The target is Kole_1919, a UPF0102 family protein from Thermotogota. Its site centres on a helix that mixes charged and hydrophobic side chains, bordered by loops and strands that offer aromatic rings and exposed backbone groups.

Target sequence: MDDMSLKKGKEFEERASKFLKKQGYKILARNVRYSFGELDIVARKGKTLVFVEVKGGNPDFPPRMRVDRAKLRRLELAAYKYIKDFSPKFEESRLDVIEVLSNGEINHLKGVGRW

Starting design, a helical minibinder of 66 residues: DREYIEAYELVISLLRGRSSSPEVDRAVRAAESATSEEEMERRMDEVKRVAGVTPQDVMQLIREQR

The two are predicted to dock like this:
Amino acid sequence: MDDMSLKKGKEFEERASKFLKKQGYKILARNVRYSFGELDIVARKGKTLVFVEVKGGNPDFPPRMRVDRAKLRRLELAAYKYIKDFSPKFEESRLDVIEVLSNGEINHLKGVGRW
Amino acid sequence: DREYIEAYELVISLLRGRSSSPEVDRAVRAAESATSEEEMERRMDEVKRVAGVTPQDVMQLIREQR
């Protein structure tokens, strides 16, 4: 029934991944799932480890700059588990949002959490 | 949720004994005794506030475990 929505979500994430690669990020992981939350994309640029949340958006509305507190808490814990489990190399860490707009534009919102 | 609790236990273990502040010690022990996820969330928020640690600080502590 809702197969087109699932394909769109995967398409948004794939486009975000390609955008990040073009911007010089190395993609370390995608769709890291824990029972309490999920990391959409884990990437690195230089010595900065970046956790990226991917959302769909509409060009007629301003981008959402914030992730609600409950989501932030779960993303933080998921990031901790990821670092424990995979020991990525980094000196700094950051949370970003990528909006994939219906008109094809991509907005990369850097540093949206207080990390 | 076992994974959720394990994630908090990781943070607790990293912060235990890293401060000589009695206030931090009390907050950590309170979090260790939480009996629900909601209670653990509140107490862990307090631990981070009292200890003055950010998520990046916690991530660096995890990295330093070798």

All structures and binding outcomes here come from computation, not measurement.

At the start, binder helix 1 runs from the target's Ser35 and Phe36 across Leu77, Tyr80 and Lys84. Helix 3 faces the target's charged Arg69, Arg73 and Glu76, while helix 4 covers its Tyr80, Ile83, Phe90 and Trp115. Each variant makes substitutions in the best design so far and is compared with it.

The first variant changes alanine 7 and valine 11, both in helix 1, to phenylalanine. The alanine rests against target Phe36 and Leu77, and the valine against Tyr80. Predicted binding is much weaker. Binder Phe7 additionally reaches target Tyr80 and Lys81, and Phe11 keeps the valine's partner, but binder Glu3 and Tyr4 lose contacts. The two rings may wedge the start of the helix away.

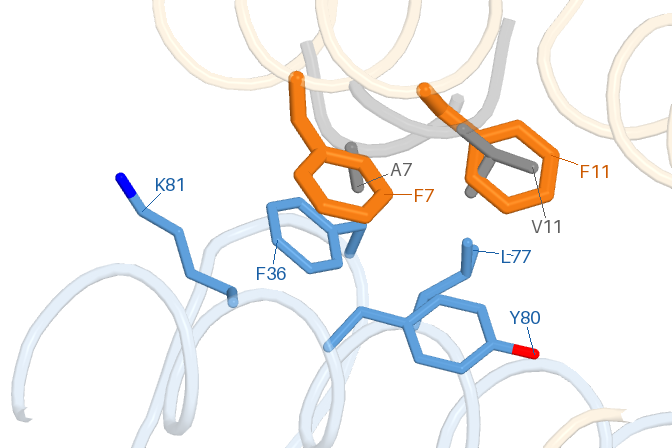
Alanine 7 and valine 11 to phenylalanine, with old side chains gray, new ones orange, and target Phe36, Leu77, Tyr80 and Lys81 blue. Throughout, dashed lines are the polar contacts of just the one model drawn; the text counts only contacts that most of the models share.

Next come leucine 10 to glutamine in helix 1 and aspartate 45 to leucine in helix 3. The original leucine lies against target Lys84, and the aspartate forms salt bridges with Arg69 and Arg73. The pair is predicted to diminish binding. Binder Gln10 adds a hydrogen bond to target Lys84, while binder Leu45 offers only nonpolar contact with Arg73. The new bond probably cannot repay the lost charge pairing.

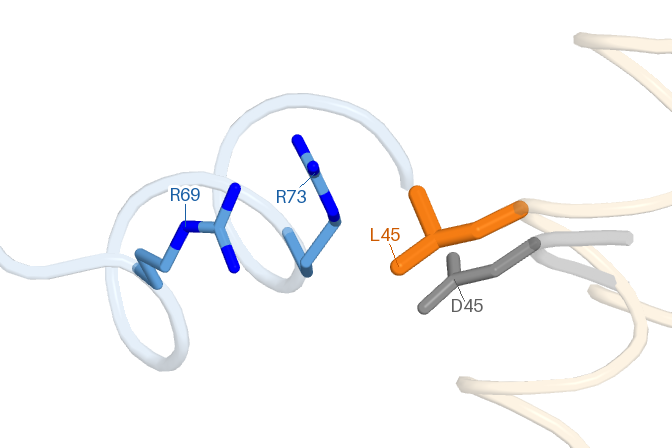
Aspartate 45 to leucine, beside target Arg69 and Arg73.

Valine 11 to isoleucine is paired with arginine 63 to valine in helix 4. The original valine touches target Tyr80, and the arginine lies on Phe90 and hydrogen-bonds to its backbone. Predicted binding is reduced. Both new side chains keep their partners, but the bond to Phe90 disappears, and binder Gln56 trades a backbone bond at target Trp115 for one at Glu91. Valine's poor fit to helices may contribute, though neither substitution is tested alone.

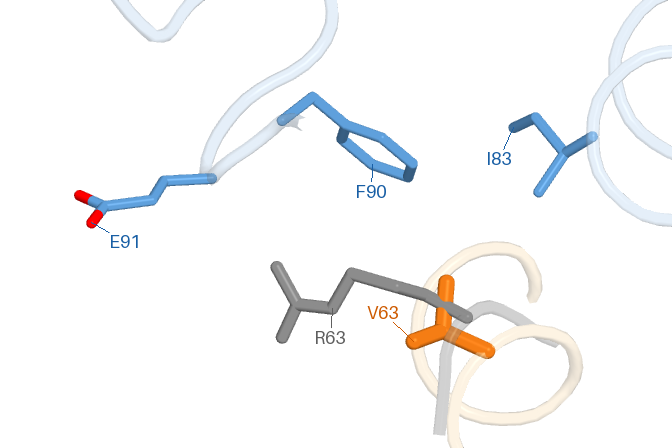
Arginine 63 to valine, with target Ile83, Phe90 and Glu91.

Another variant takes tyrosine 8 to tryptophan and aspartate 45 to phenylalanine. The tyrosine, in helix 1, meets target Leu77, and the aspartate pairs with Arg69 and Arg73. These substitutions are expected to hurt. The tryptophan finds no additional partner, and the phenylalanine sits against target Arg73 and Glu76. A neutral ring seems a poor replacement for a carboxylate beside arginines.

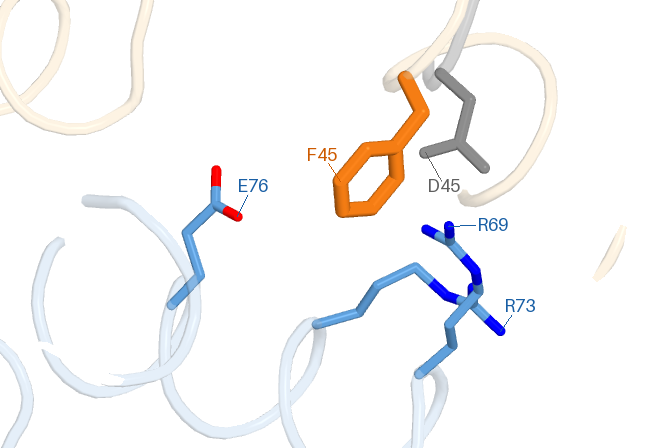
Aspartate 45 to phenylalanine, near target Arg69, Arg73 and Glu76.

Tyrosine 4 to histidine in helix 1 comes with glutamate 41 to alanine in helix 3. The tyrosine contacts target Phe36 and Leu77, and the glutamate leans on Arg73. Predicted binding is essentially unchanged, and the starting design is retained. The histidine keeps only Phe36, and the alanine still reaches Arg73. This suggests that neither the tyrosine's contact with Leu77 nor the glutamate's charge is essential.

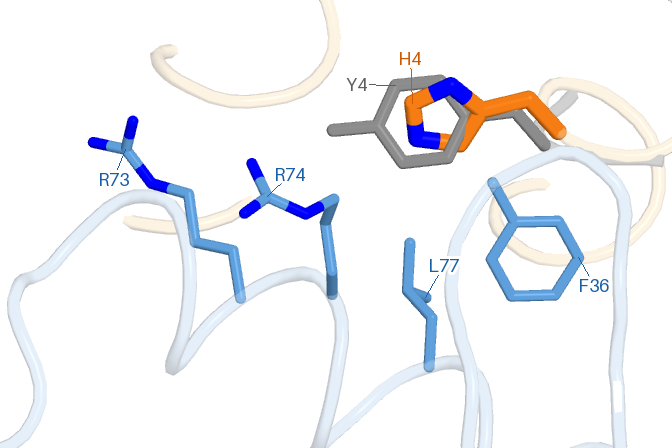
Tyrosine 4 to histidine, with target Phe36, Arg73, Arg74 and Leu77.

The next substitutions are aspartate 45 to glutamine and proline 55 to leucine. The aspartate bridges to target Arg69 and Arg73, while the proline, in helix 4, nestles among Glu76, Tyr80 and Trp115. This variant is predicted to weaken binding greatly. The binder cannot be placed reliably on the target, so there are no trustworthy new contacts to explain the result.

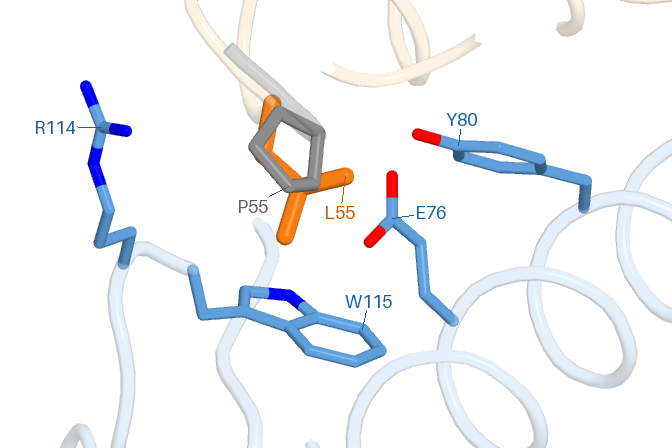
Proline 55 to leucine, with target Glu76, Tyr80, Arg114 and Trp115.

Proline 55 to lysine is combined with glutamine 56 to asparagine. The proline touches target Glu76, Tyr80 and Trp115, and the glutamine hydrogen-bonds to the backbone of Ser93 and Trp115. Predicted binding is sharply reduced. The lysine keeps the proline's partners and adds a salt bridge to Glu76, while the asparagine bonds to the backbone of target Glu91. Binder Gln60 shifts to target Phe90. The rearrangement suggests that compact, rigid proline helps seat helix 4 in a way an extra salt bridge cannot replace.

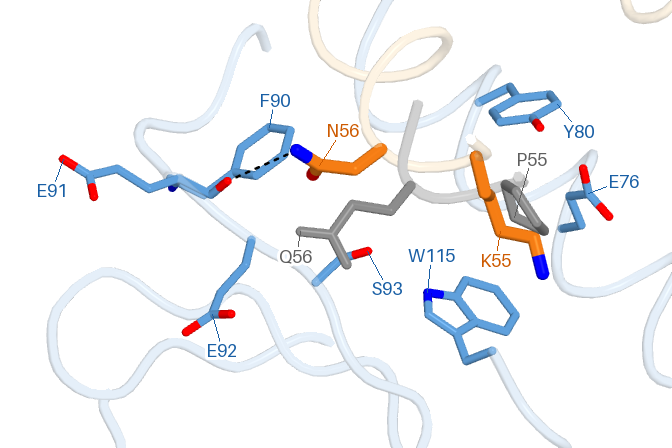
Proline 55 to lysine and glutamine 56 to asparagine, with target Glu76, Tyr80, Glu91, Ser93 and Trp115.

Tyrosine 4 and glutamine 65 are both changed to aspartate. The tyrosine rests on target Phe36 and Leu77, and the glutamine, late in helix 4, only grazes Lys84. Predicted binding is weaker. Binder Asp65 gains a salt bridge to target Lys84, but binder Asp4 keeps only Phe36, and binder Asp1 loses its hydrogen bond to target Ser35. Since histidine also gives up Leu77 without an evident penalty, placing a charge beside a hydrophobic patch is a likelier cause than the lost contact.

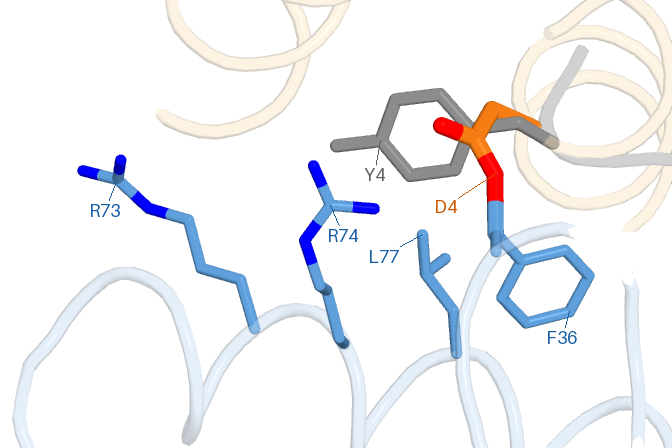
Tyrosine 4 to aspartate, near target Phe36, Arg73, Arg74 and Leu77.

Within helix 4, glutamine 56 to arginine accompanies methionine 59 to tyrosine. The glutamine bonds to the target backbone at Ser93 and Trp115, and the methionine sits among Tyr80, Ile83, Phe90 and Trp115. The combination is expected to hurt substantially. The arginine exchanges those bonds for a salt bridge with target Glu92 and contact with Trp115. The tyrosine adds target Ala79, but binder Pro55 loses Tyr80, so a stiff ring may crowd a pocket that flexible methionine fits.

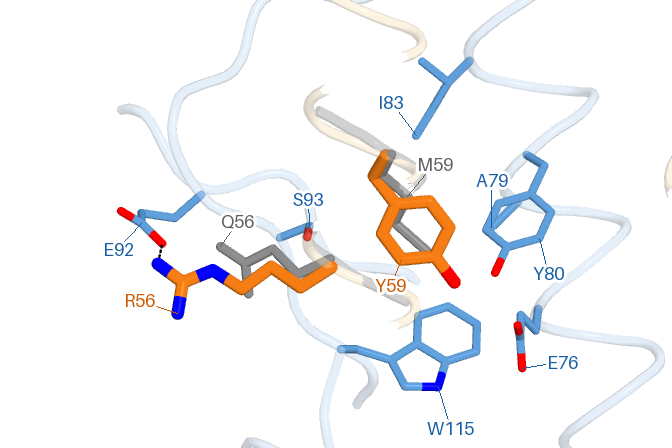
Methionine 59 to tyrosine and glutamine 56 to arginine, with target Ala79, Tyr80, Ile83, Glu92 and Trp115.

Further along helix 4, glutamine 60 to arginine is paired with arginine 63 to glutamine. The old glutamine bonds to the backbone of target Glu91, and the old arginine both touches Phe90 and bonds to its backbone. The swap is predicted to strengthen binding, and it becomes the best design so far. The new residues preserve these interactions, while binder Tyr8 loses touch with target Leu77. The contacts do not explain the gain.

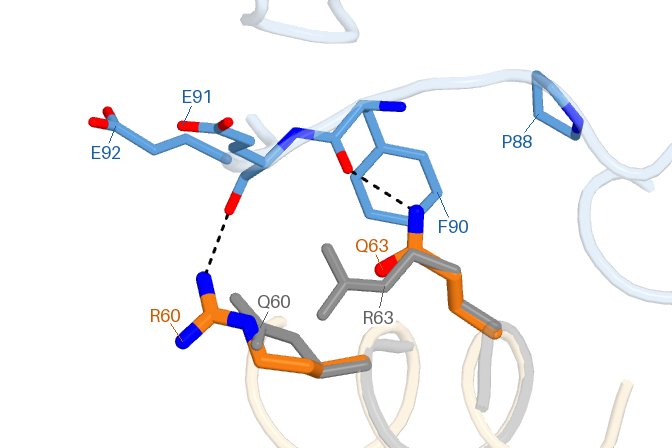
Arginine 63 to glutamine and glutamine 60 to arginine, beside target Pro88, Phe90, Glu91 and Glu92.

On that background come glutamine 56 to alanine and glutamine 63 to glycine. The first glutamine bonds to the target backbone at Ser93 and Trp115, and the second at Phe90. Predicted binding is about the same, and neither substitution is kept. The alanine lies against Trp115, the glycine hardly reaches the target, and binder Met59 trades target Phe90 for Ala79. These backbone hydrogen bonds appear dispensable, perhaps because water satisfies the same groups nearly as well.

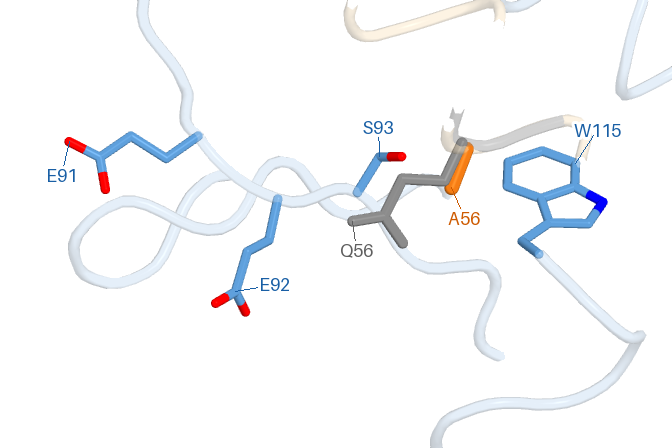
Glutamine 56 to alanine, with target Glu91, Glu92, Ser93 and Trp115.

Proline 55 to tyrosine is tried with arginine 66 to alanine. The proline fits against target Glu76, Tyr80 and Trp115, and the arginine, at the binder's C-terminus, hydrogen-bonds to Ser87. Predicted binding is far weaker. The tyrosine adds target Arg114 and bonds to the Trp115 backbone, while binder Gln56 loses its own bond there. The alanine has no lasting partner. Despite its extra contacts, a large residue at position 55 probably disturbs the fit.

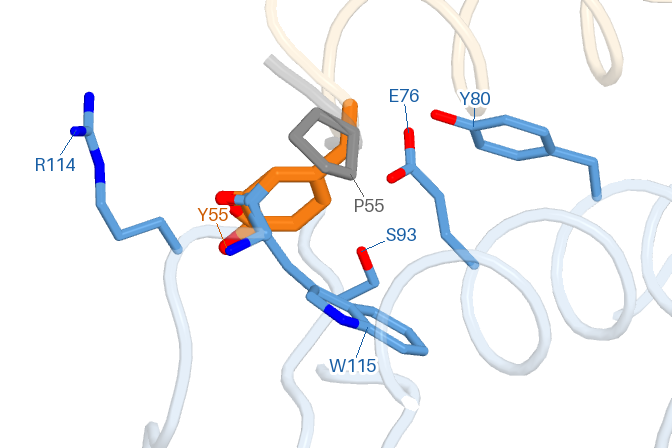
Proline 55 to tyrosine, among target Glu76, Tyr80, Arg114 and Trp115.

Aspartate 1 to histidine is joined by glutamine 63 to phenylalanine. The N-terminal aspartate hydrogen-bonds to target Ser35, and the glutamine to the Phe90 backbone. The variant is predicted to diminish binding markedly. Both bonds give way to simple contact, the histidine resting on Ser35 and the phenylalanine spreading over the target loop from Ser87 to Phe90. Because glycine seems tolerated at position 63, the ring's bulk or the N-terminal change is a likelier cause than the lost Phe90 bond.

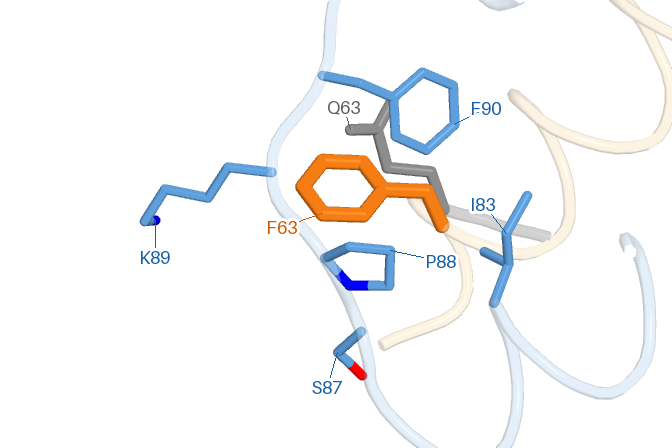
Glutamine 63 to phenylalanine, beside target Ser87, Pro88, Lys89 and Phe90.

Next are tyrosine 4 to phenylalanine and methionine 59 to tyrosine. The original tyrosine meets target Phe36 and Leu77, and the methionine meets Tyr80, Ile83, Phe90 and Trp115. Predicted binding is greatly reduced. Binder Phe4 adds target Arg74, and binder Tyr59 adds Ala79, Ser93 and a hydrogen bond to Trp115. Yet binder Pro55 again parts from target Tyr80. The same loss in both Tyr59 variants supports the idea that this pocket is overfilled.

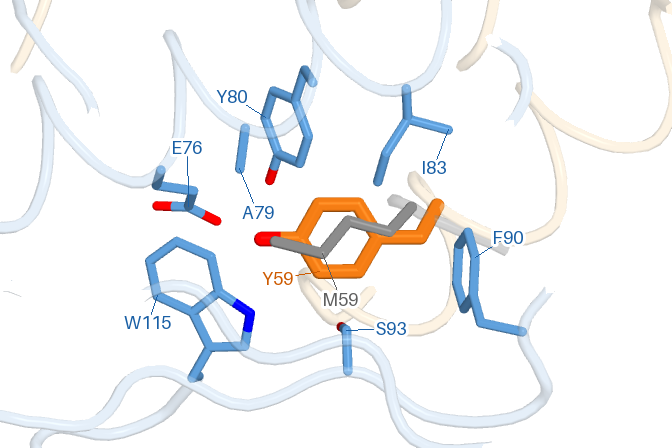
Methionine 59 to tyrosine, among target Ala79, Tyr80, Ile83, Phe90, Ser93 and Trp115.

Glutamate 3 to isoleucine comes with arginine 66 to tryptophan. The glutamate, in helix 1, lies along target Tyr34, Ser35 and Phe36 and hydrogen-bonds to both the backbone and side chain of Ser35. The arginine bonds to target Ser87. The pair is expected to hurt badly. The tryptophan settles on target Lys84, but the isoleucine makes no sustained contact, and binder Asp1 and Tyr4 also let go. The glutamate's hydrogen bonds probably pin down this end of the binder.

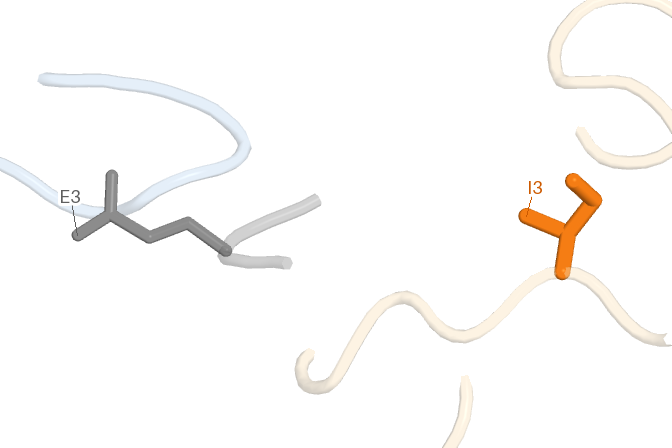
Glutamate 3 to isoleucine, with the old binder overlaid on the new pose and no target residue near enough to draw.

Methionine 44 to tryptophan is combined with glutamine 56 to glycine. The methionine, in helix 3, only brushes target Leu77, and the glutamine bonds to the backbone of Ser93 and Trp115. This is predicted to boost binding, and both substitutions are carried forward. The tryptophan lies against target Tyr80 and hydrogen-bonds to Glu76, the glycine makes little contact, and binder Tyr8 regains target Leu77. An indole, with its broad face and NH donor, plausibly suits this partly aromatic, partly acidic spot, although its effect cannot be separated from the glycine's.

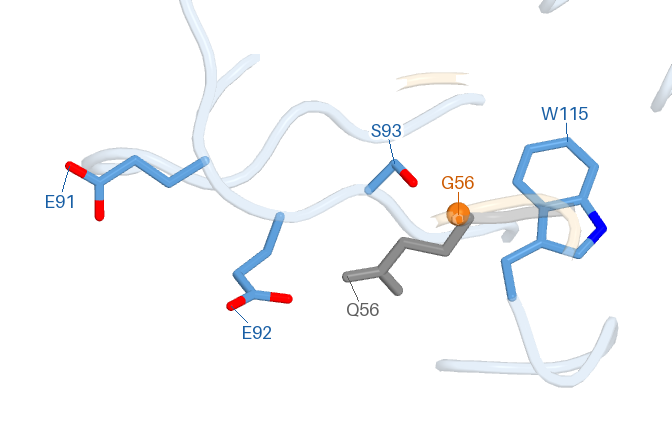
Glutamine 56 to glycine, with target Glu91, Glu92, Ser93 and Trp115.

In helix 3, glutamate 41 to leucine is paired with aspartate 45 to glutamate. Both old residues meet target Arg73, the aspartate through a salt bridge. Predicted binding is weaker. Both new residues touch Arg73, but binder Glu45 forms no bridge and brings its charge close to target Glu76. New salt bridges from binder Glu6 and Glu37 to target Lys81 and Arg74, respectively, apparently do not compensate. Length may matter as well as charge at position 45.

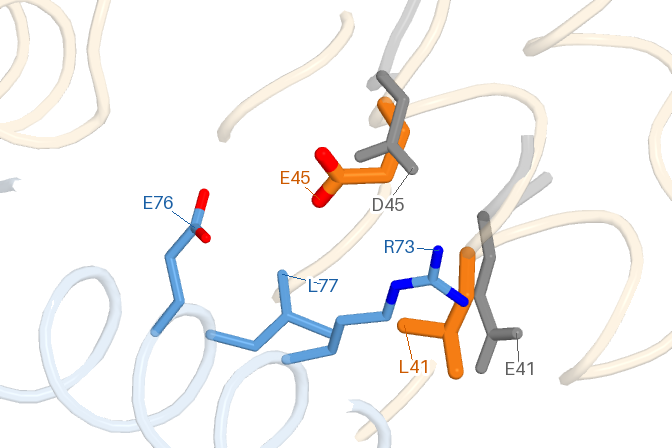
Glutamate 41 to leucine and aspartate 45 to glutamate, near target Arg73, Glu76 and Leu77.

Leucine 10 to isoleucine accompanies aspartate 45 to methionine. The leucine contacts target Lys84, and the aspartate pairs with Arg73. The variant is predicted to weaken binding severely. Both partners stay in contact, but the salt bridge to Arg73 passes to binder Glu41, and binder Trp44 loses target Glu76 and Tyr80. Replacing the aspartate may therefore also dislodge the tryptophan next to it.

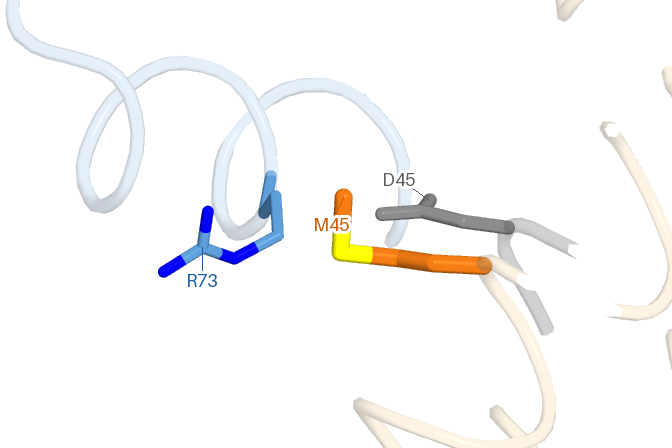
Aspartate 45 to methionine, beside target Arg73.

Glutamate 41 to leucine is also tried with arginine 66 to asparagine. The glutamate rests on target Arg73, and the arginine now only skims Lys84 and Ser87. Predicted binding is reduced. The leucine adds target Arg74, and the asparagine touches Lys84 and hydrogen-bonds to Ser87 and the Ile83 backbone. However, target Glu76 loses its bond to binder Trp44 and lies near binder Asp45. Both Leu41 variants bring like charges together here, hinting that leucine unsettles this polar patch.

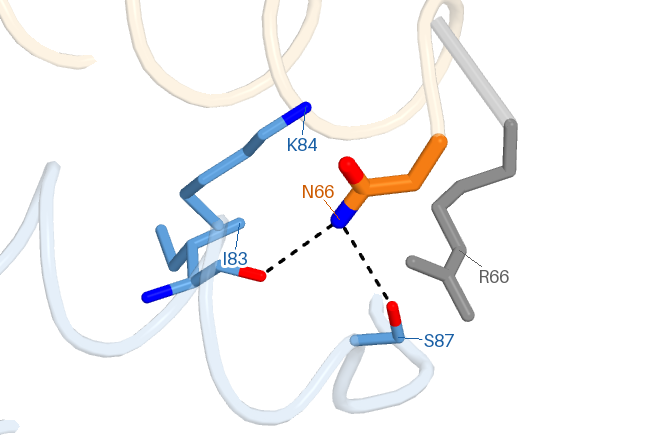
Arginine 66 to asparagine, with target Ile83, Lys84 and Ser87.

The best design overall carries methionine 44 to tryptophan, glutamine 56 to glycine, glutamine 60 to arginine and arginine 63 to glutamine. Its predicted binding is improved over the start, and its interface is modelled with confidence.

Final sequence: DREYIEAYELVISLLRGRSSSPEVDRAVRAAESATSEEEMERRWDEVKRVAGVTPGDVMRLIQEQR

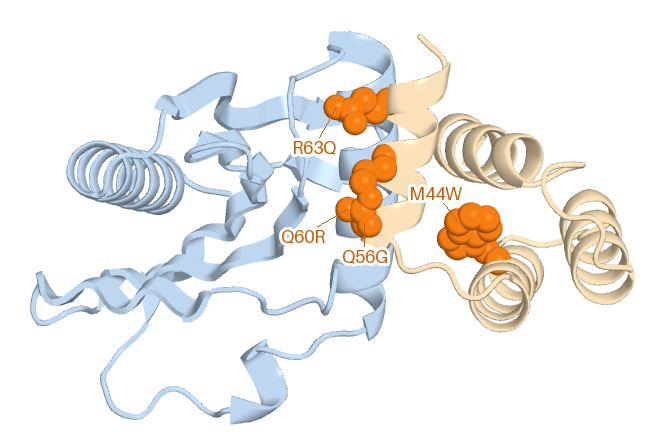
The final complex, with the target pale blue, the binder pale orange, and side chains that differ from the start as orange spheres.

The predictions favor a close hydrophobic fit around target Tyr80, Ile83, Phe90 and Trp115, supplied by binder Val11, Pro55, Val58, Met59 and Ile62. Compact proline at 55 and flexible methionine at 59 look especially important, since every variant replacing either has much weaker predicted binding. Tryptophan at binder position 44, reaching target Tyr80 and Glu76, is favored together with glycine at 56.

Around this core, the predictions favor well-placed polar groups: binder Glu3 and Asp1 at target Ser35, and the short acid Asp45 at target Arg73. Binder Lys48 pairs with target Glu76, though it is never varied. Arginine at binder position 60 with glutamine at 63 is preferred to the reverse, while the hydrogen bonds from positions 56 and 63 seem optional.

Because all substitutions come in pairs, these single-position preferences remain inferences. With that limit, the predictions argue against adding rings at binder positions 7 and 11 together or at 55, 59 or 63, placing an acid at 4 or leucine at 41, and lengthening or neutralizing Asp45. Extra contacts are not expected to help when they displace the ones that seat the binder.